# Mutating an antibody Fv against a Chlorobiaceae DUF4258 domain-containing protein

The target, a DUF4258 domain-containing protein from Chlorobiaceae (residues unprefixed): MLILTRHCKEMLEQRNIVETLVYSAVEKPDKVENHDDGTRHYLKKIDNNNKWLRIIVNVQEDPNKAVTAFFDRRLRKKV

The starting Fv (heavy chain H: and light chain L:, each numbered sequentially): VH: EVQLVESGGGLVQPGGSLRLSCAASGFDFEDSFMSWVRQAPGKGPEWVANIEDDGEDKHYVDSVKGRFTISRDNAKNSLYLQMNSLRAEDTAVYYCARQDKAFMKFEYWGQGTLVTVSS VL: DIQMTQSPSSLSASVGDRVTVTCRASEFIDNELNWYQQKPGKAPKVLIYAASRLASGVPSRFSGSGSGTDFTLTISSLQPEDFATYYCQQYYKYPWTFGQGTKLEIK

In silico complex, binder last:
Amino acid sequence: MLILTRHCKEMLEQRNIVETLVYSAVEKPDKVENHDDGTRHYLKKIDNNNKWLRIIVNVQEDPNKAVTAFFDRRLRKKV
Amino acid sequence: EVQLVESGGGLVQPGGSLRLSCAASGFDFEDSFMSWVRQAPGKGPEWVANIEDDGEDKHYVDSVKGRFTISRDNAKNSLYLQMNSLRAEDTAVYYCARQDKAFMKFEYWGQGTLVTVSS
Amino acid sequence: DIQMTQSPSSLSASVGDRVTVTCRASEFIDNELNWYQQKPGKAPKVLIYAASRLASGVPSRFSGSGSGTDFTLTISSLQPEDFATYYCQQYYKYPWTFGQGTKLEIK
């Protein structure tokens, strides 16, 4: 089960990212990165624009917490 | 090897302006969130502003909104703070800091540059 | 804005003592709190993140606990190099805010 922190929800609103997209990207990601700080990054390629949505999740808590989400511009540059 | 070096501090009269600079090295600056944090003498730190990696998303503490502008130049690995309409309460050491994306912690700090606003 | 109130403002302790420092948030912040150590003339250094997680390279004698509004930083066996001022910082919502600090003096 995944919950979103208050900061995450505020950033989704500011960035016009729909919450259901965050849940679907965590459920069916295109890439997953495990980081040493206890986070897991879920990456989902979004149709049309070679955009990559990155969801940063604190996985050392139960339930897991999505702490932020954004379109990762660095991955777009690779294309 | 991470280095953050602030410059541009000094003495300025109330109502004046200063531009602070921070030269970054030893990490991927263009992939980093950056902040300015200040500390008045004898006081705790105060977060002032941050800027995300592409320079689009910026946030400010209310006391500086409309007076201070944070910016970055990723080609020069540099962070800036334009400070206008300075007040005595802006007197502090100003630190450049790299902000963590997950836990909003300030892992790397420069040594700071002193700004004194006084008649 | 979320106010962070630390107590005590200062304390003295001896090498080997167990020391606790508290931080209280003016509203619920879950566990979204970091602790910093600052020595004179230096920038702060992060010790603890997410209320209880030890930052890289920080000695294991440091620990953090708490959730909601009440948090503690503990040093289990005080060392001479732990003379410093300690700050908490919340990241629950903007603006990020720090406590006013606790100054720890070694006898």

All structures and binding outcomes here were computed, and none was measured.

## The CDR3 loops and their neighbours

The first variant combined H:K101W with L:W96Q, which on this prediction would make binding far weaker. H:Lys101 had rested against the target's Phe70, and L:Trp96 against His7. The mutant could not be placed reliably on the target, so there were no new contacts to interpret. Crowding by the added tryptophan or loss of the ring beside His7 could have been responsible.

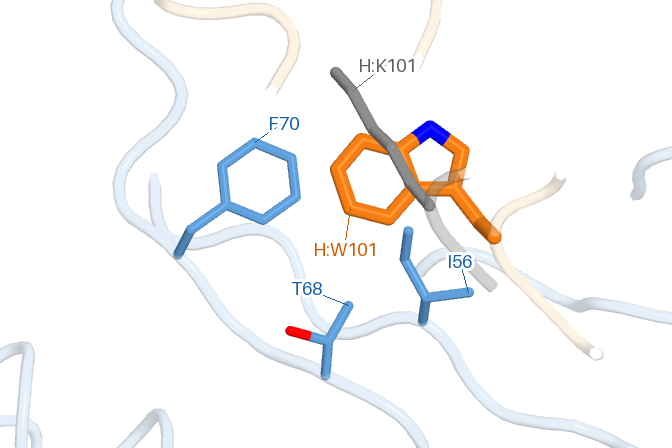
H:K101W near Ile56, Thr68 and Phe70, with the old side chain gray, the new one orange and the target's residues blue. Only one of the repeated predictions is pictured each time, with dashes for its possible hydrogen bonds; the text follows the consensus of the predictions, so the two can differ.

Given H:F33W and L:W96F, the model expected essentially unaltered binding, and the baseline stayed. H:Phe33 had made no consistent contact, whereas tryptophan reached Met11, Thr68 and Phe70. L:Phe96 still lay against His7, and the backbone of H:Lys101 gained a hydrogen bond to Thr68. Either the added contacts were worth little, or the smaller ring at L:96 offset them.

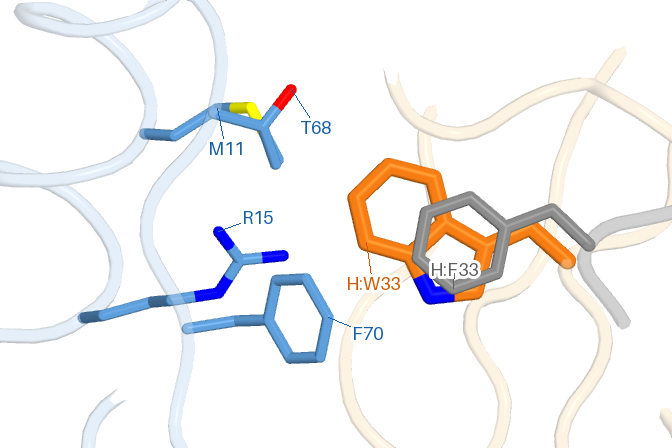
H:F33W with the target's Met11, Arg15, Thr68 and Phe70.

Following L:R53E, predicted affinity decreased relative to the baseline. The arginine had hydrogen-bonded to Gln60 and the backbone of Asp37, while glutamate only leaned on Gln60. Hydrogen bonds from H:Asp57 to Gln14 and L:Asn31 to Lys65 also disappeared. A carboxylate cannot donate hydrogen bonds as arginine does, and its charge probably suited the neighbourhood of Asp37 poorly.

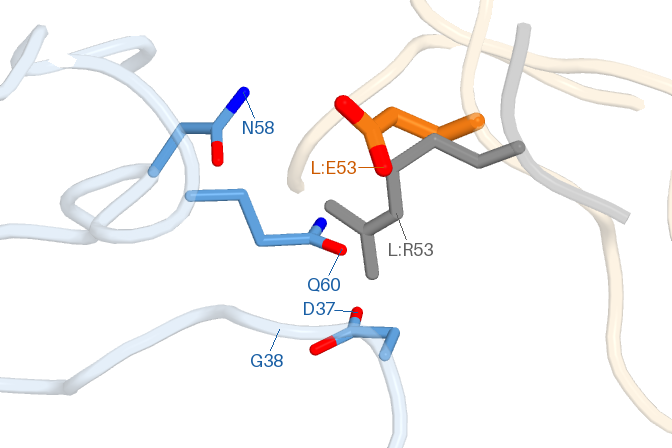
L:R53E with the target's Asp37, Gly38, Asn58 and Gln60.

Under H:F33W together with H:E52D, modelled binding was better, and this variant became the baseline. Tryptophan again covered Met11, Thr68 and Phe70, and the H:Lys101 backbone again bonded to Thr68. The shorter H:Asp52 kept the salt bridge to Arg15, although the bonds from H:Asp57 to Gln14 and L:Asn31 to Lys65 were lost. Perhaps the smaller acid left room for the larger ring, but neither mutation was tested alone.

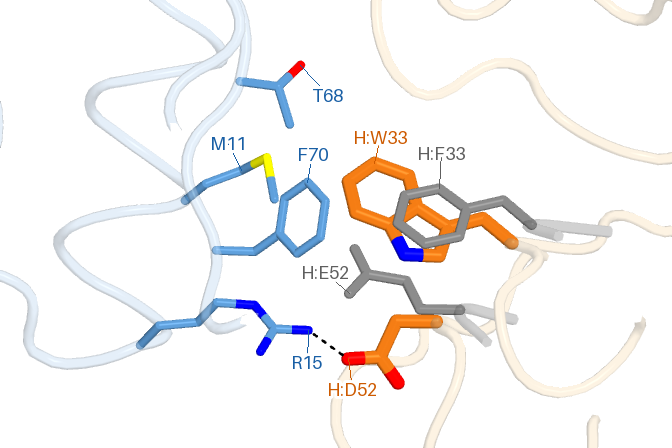
H:F33W and H:E52D with the target's Met11, Arg15, Thr68 and Phe70.

The H:M104T mutation compromised predicted affinity and was dropped. Methionine had lain against His7, but threonine made no lasting contact. H:Trp33 also left Met11, and backbone hydrogen bonds to Thr68 and Arg73 were lost, although H:Asp54 gained a salt bridge to Arg73. Threonine branches close to the backbone, so it may have disturbed the loop as well as shortening its reach.

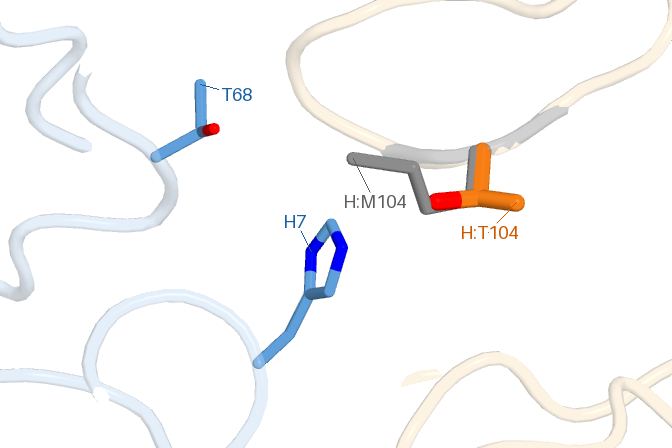
H:M104T with the target's His7 and Thr68.

## The polar surfaces around Glu61, Gln14 and Arg6

Tighter binding was computed for L:N31T, which joined the baseline. Threonine preserved the asparagine's hydrogen bond to Glu61 and also nestled against that residue. Its hydroxyl and methyl groups allow bonding and close packing together, a plausible source of the gain. Farther away, H:Asp54 gained a salt bridge to Arg73 while H:Asp28 lost one to Arg74.

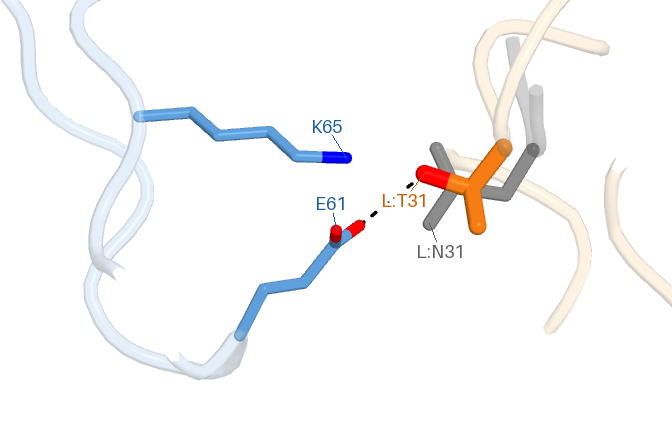
L:N31T with the target's Glu61 and Lys65.

Next came H:D57E with L:Y92D, predicted to make binding stronger, and both were carried forward. H:Glu57 kept the salt bridge to Arg15 and, with its longer side chain, hydrogen-bonded to Gln14. L:Tyr92 had simply rested on Arg6, whereas aspartate added a salt bridge to it and a backbone-to-backbone hydrogen bond with His7. L:Glu27 also paired with Arg6, and H:Asp28 with Arg74, though H:Glu30 lost Lys77 and H:Trp33 drew away from Met11 and Thr68. Both new acids seemed well matched to their arginines, and the credit could not be divided.

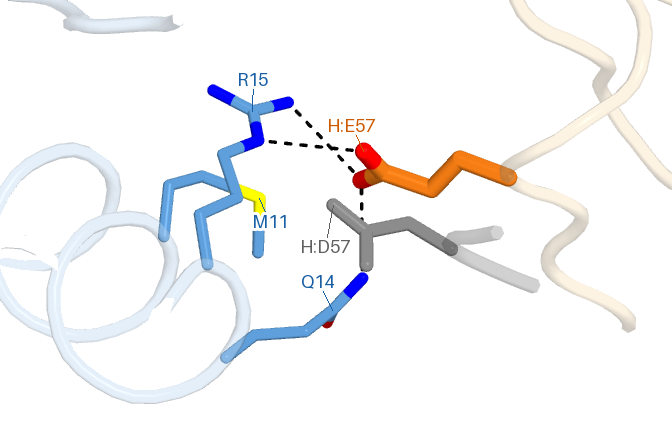
H:D57E with the target's Met11, Gln14 and Arg15.

Given L:A50Y and L:R53S, the model expected greatly diminished binding. Tyrosine touched Val67 and hydrogen-bonded to Glu61, where alanine had made no regular contact. Serine, however, gave up the arginine's hold on the Asp37 backbone and Gln60, and the salt bridges from L:Glu27 to Arg6 and L:Asp30 to Lys65 broke. Together with L:R53E, this suggested that the arginine mattered, although the bulky tyrosine may have done harm of its own.

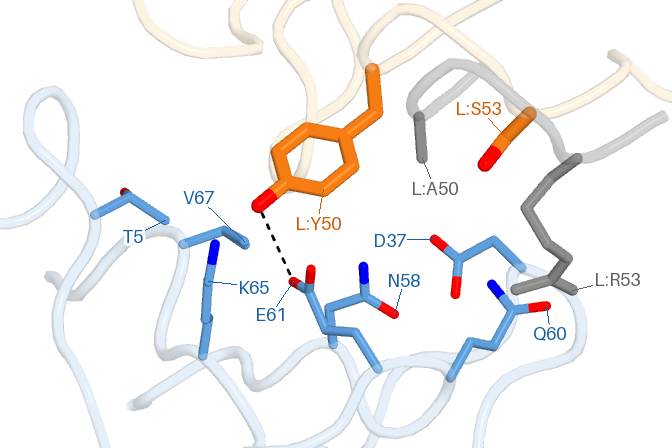
L:A50Y and L:R53S with target residues including Asp37, Gln60, Glu61 and Val67.

## The helices carrying His7 and Arg74

Following L:D92S and L:Y94L, predicted affinity fell below the baseline. Serine hydrogen-bonded to Arg6 but lost the salt bridge and the backbone bond with His7. Leucine only grazed Met11, where tyrosine had sat against both His7 and Met11. The loss of charge pairing, aromatic contact or both could have explained the decline.

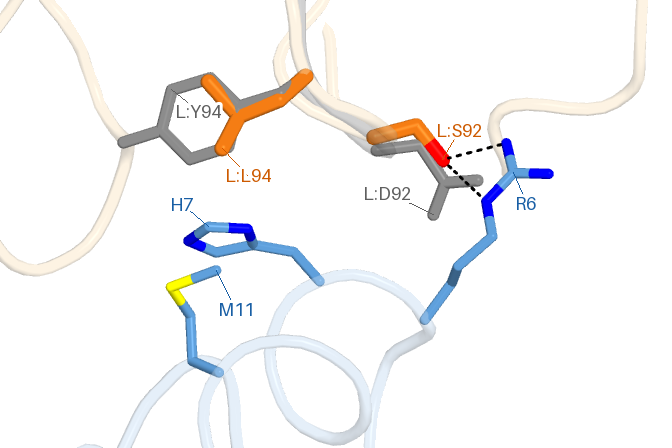
L:D92S and L:Y94L with the target's Arg6, His7 and Met11.

Under H:D53N, modelled binding was about the same, so the aspartate stayed. Both side chains merely brushed Arg74. The acid had formed no salt bridge there, which was probably why removing its charge mattered so little.

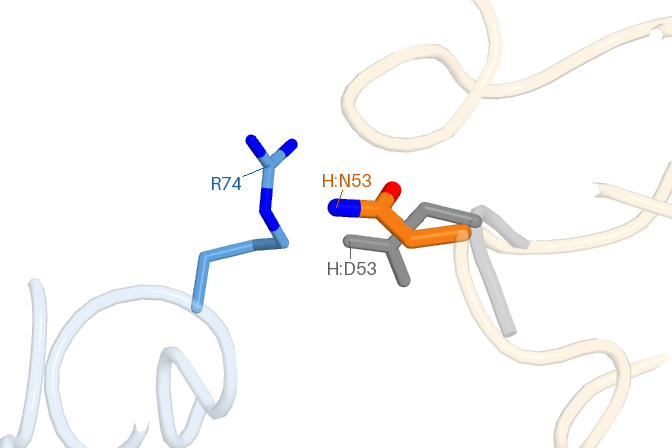
H:D53N with the target's Arg74.

The H:M104S and L:Y94M mutations largely spared predicted affinity but were not adopted. H:Met104 only skimmed His7 in this baseline, and serine made no stable contact. L:Met94 lost the tyrosine's contact with His7 but stayed against Met11, which leucine had scarcely managed. The contrast with H:M104T might have reflected serine's lack of branching, or the smaller role H:Met104 had by then.

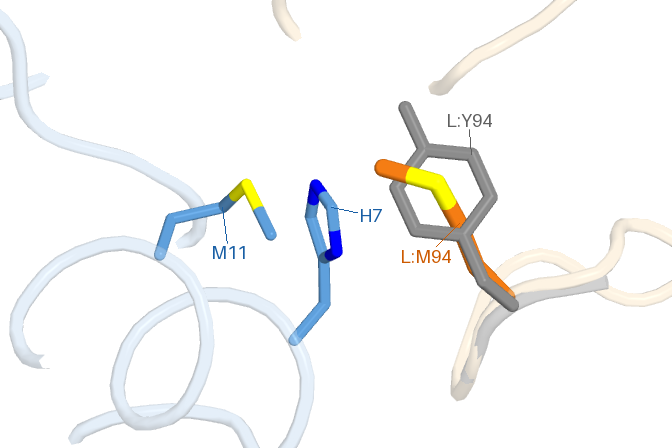
L:Y94M with the target's His7 and Met11.

For H:D53L with L:K93R, the computed result was weaker binding. Leucine lost the faint contact with Arg74, while L:Arg93, like the lysine before it, held a positive charge against Arg6. That target arginine lost its salt bridge with L:Glu27 and its hydrogen bond with the L:Phe28 backbone. The larger cation may have displaced Arg6, though a cost from leucine could not be excluded.

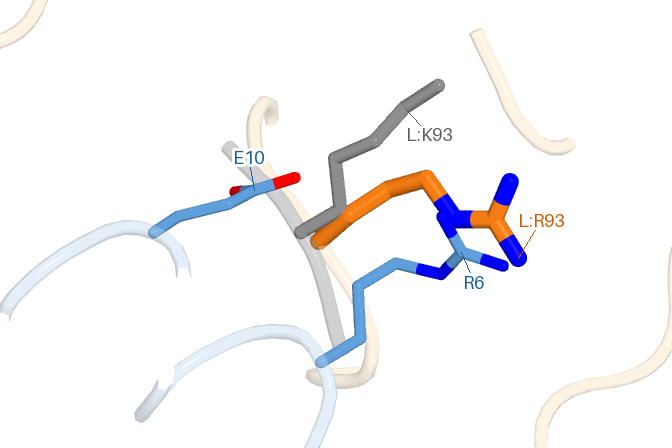
L:K93R with the target's Arg6 and Glu10.

H:D54E, on this prediction, would make binding no different to speak of, and the baseline stood. Either acid lay along Arg73 and formed a salt bridge with it. The flexible arginine apparently accommodated the extra methylene.

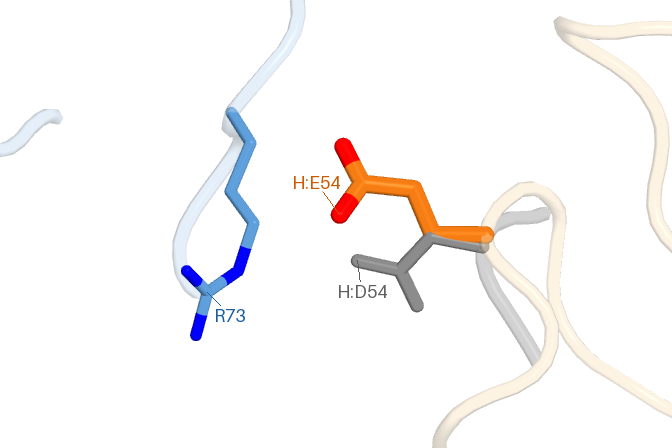
H:D54E with the target's Arg73.

## The heavy chain facing Asp37 and Arg15

Given H:D100L and H:A102S, the model expected sharply diminished binding. Leucine removed a close approach between the negative charges of H:Asp100 and Asp37, without making a contact of its own. Serine hydrogen-bonded to Asp37, where alanine had lightly touched Asp37, Thr39, Ile56 and Val67. These contacts did not explain the result, though one of the original residues may have supported the loop's shape.

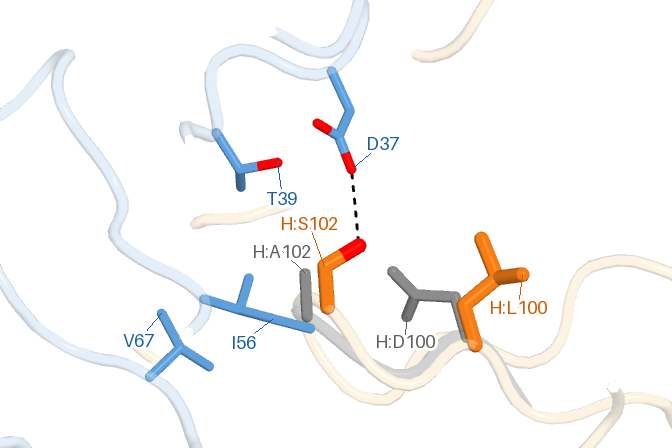
H:D100L and H:A102S with the target's Asp37, Thr39, Ile56 and Val67.

Following H:W33L and H:E57Q, predicted affinity was roughly maintained, and the baseline was kept. Leucine lost the tryptophan's contact with Phe70. Glutamine exchanged the Arg15 salt bridge for a hydrogen bond, bonded to the Gln14 backbone and lay against both residues. Either these contacts compensated, or the ring and the charge had contributed less than their contacts suggested.

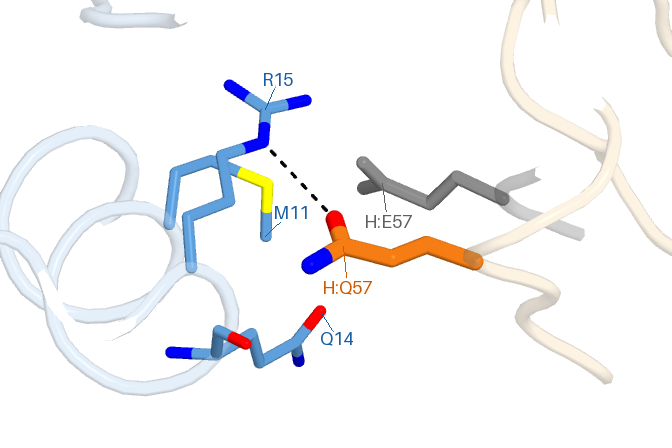
H:E57Q with the target's Met11, Gln14 and Arg15.

## The interface as a whole

The best design carried H:F33W, H:E52D, H:D57E, L:N31T and L:Y92D. It was predicted to bind far better than the starting Fv, with a confidently modelled interface.

Its sequence: VH: EVQLVESGGGLVQPGGSLRLSCAASGFDFEDSWMSWVRQAPGKGPEWVANIDDDGEEKHYVDSVKGRFTISRDNAKNSLYLQMNSLRAEDTAVYYCARQDKAFMKFEYWGQGTLVTVSS VL: DIQMTQSPSSLSASVGDRVTVTCRASEFIDTELNWYQQKPGKAPKVLIYAASRLASGVPSRFSGSGSGTDFTLTISSLQPEDFATYYCQQYDKYPWTFGQGTKLEIK

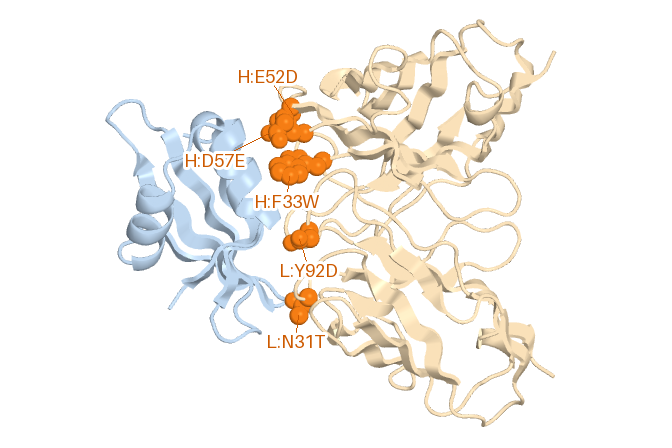
The whole final complex, with the target pale blue, the binder pale orange and the side chains that differ from the start as orange spheres.

The predictions favored acids facing the target's basic residues: L:Asp92 and L:Glu27 at Arg6, L:Asp30 and L:Glu32 at Lys65, H:Asp28 and H:Asp31 at Arg74, and either acid at H:54 for Arg73. They also favored threonine at L:31 beside Glu61, arginine at L:53 for the Asp37 backbone, and a long polar side chain at H:57 spanning Gln14 and Arg15.

Among the packing contacts, the preferred design kept an aromatic ring at L:96 against His7, a side chain at L:94 that reached Met11, H:Lys101 against Phe70, and H:Phe103 across Asp37, Thr39 and Asn58. Tryptophan at H:33 was favored alongside H:Asp52 but did not appear indispensable.

The clearest things to avoid, on these predictions, were glutamate at L:53 and threonine at H:104. Paired mutations also cautioned, less specifically, against extra bulk at L:50, a larger cation at L:93, giving up the acid at L:92 or the ring at L:96, and remodelling H:100 through H:102, even to relieve an apparent charge repulsion.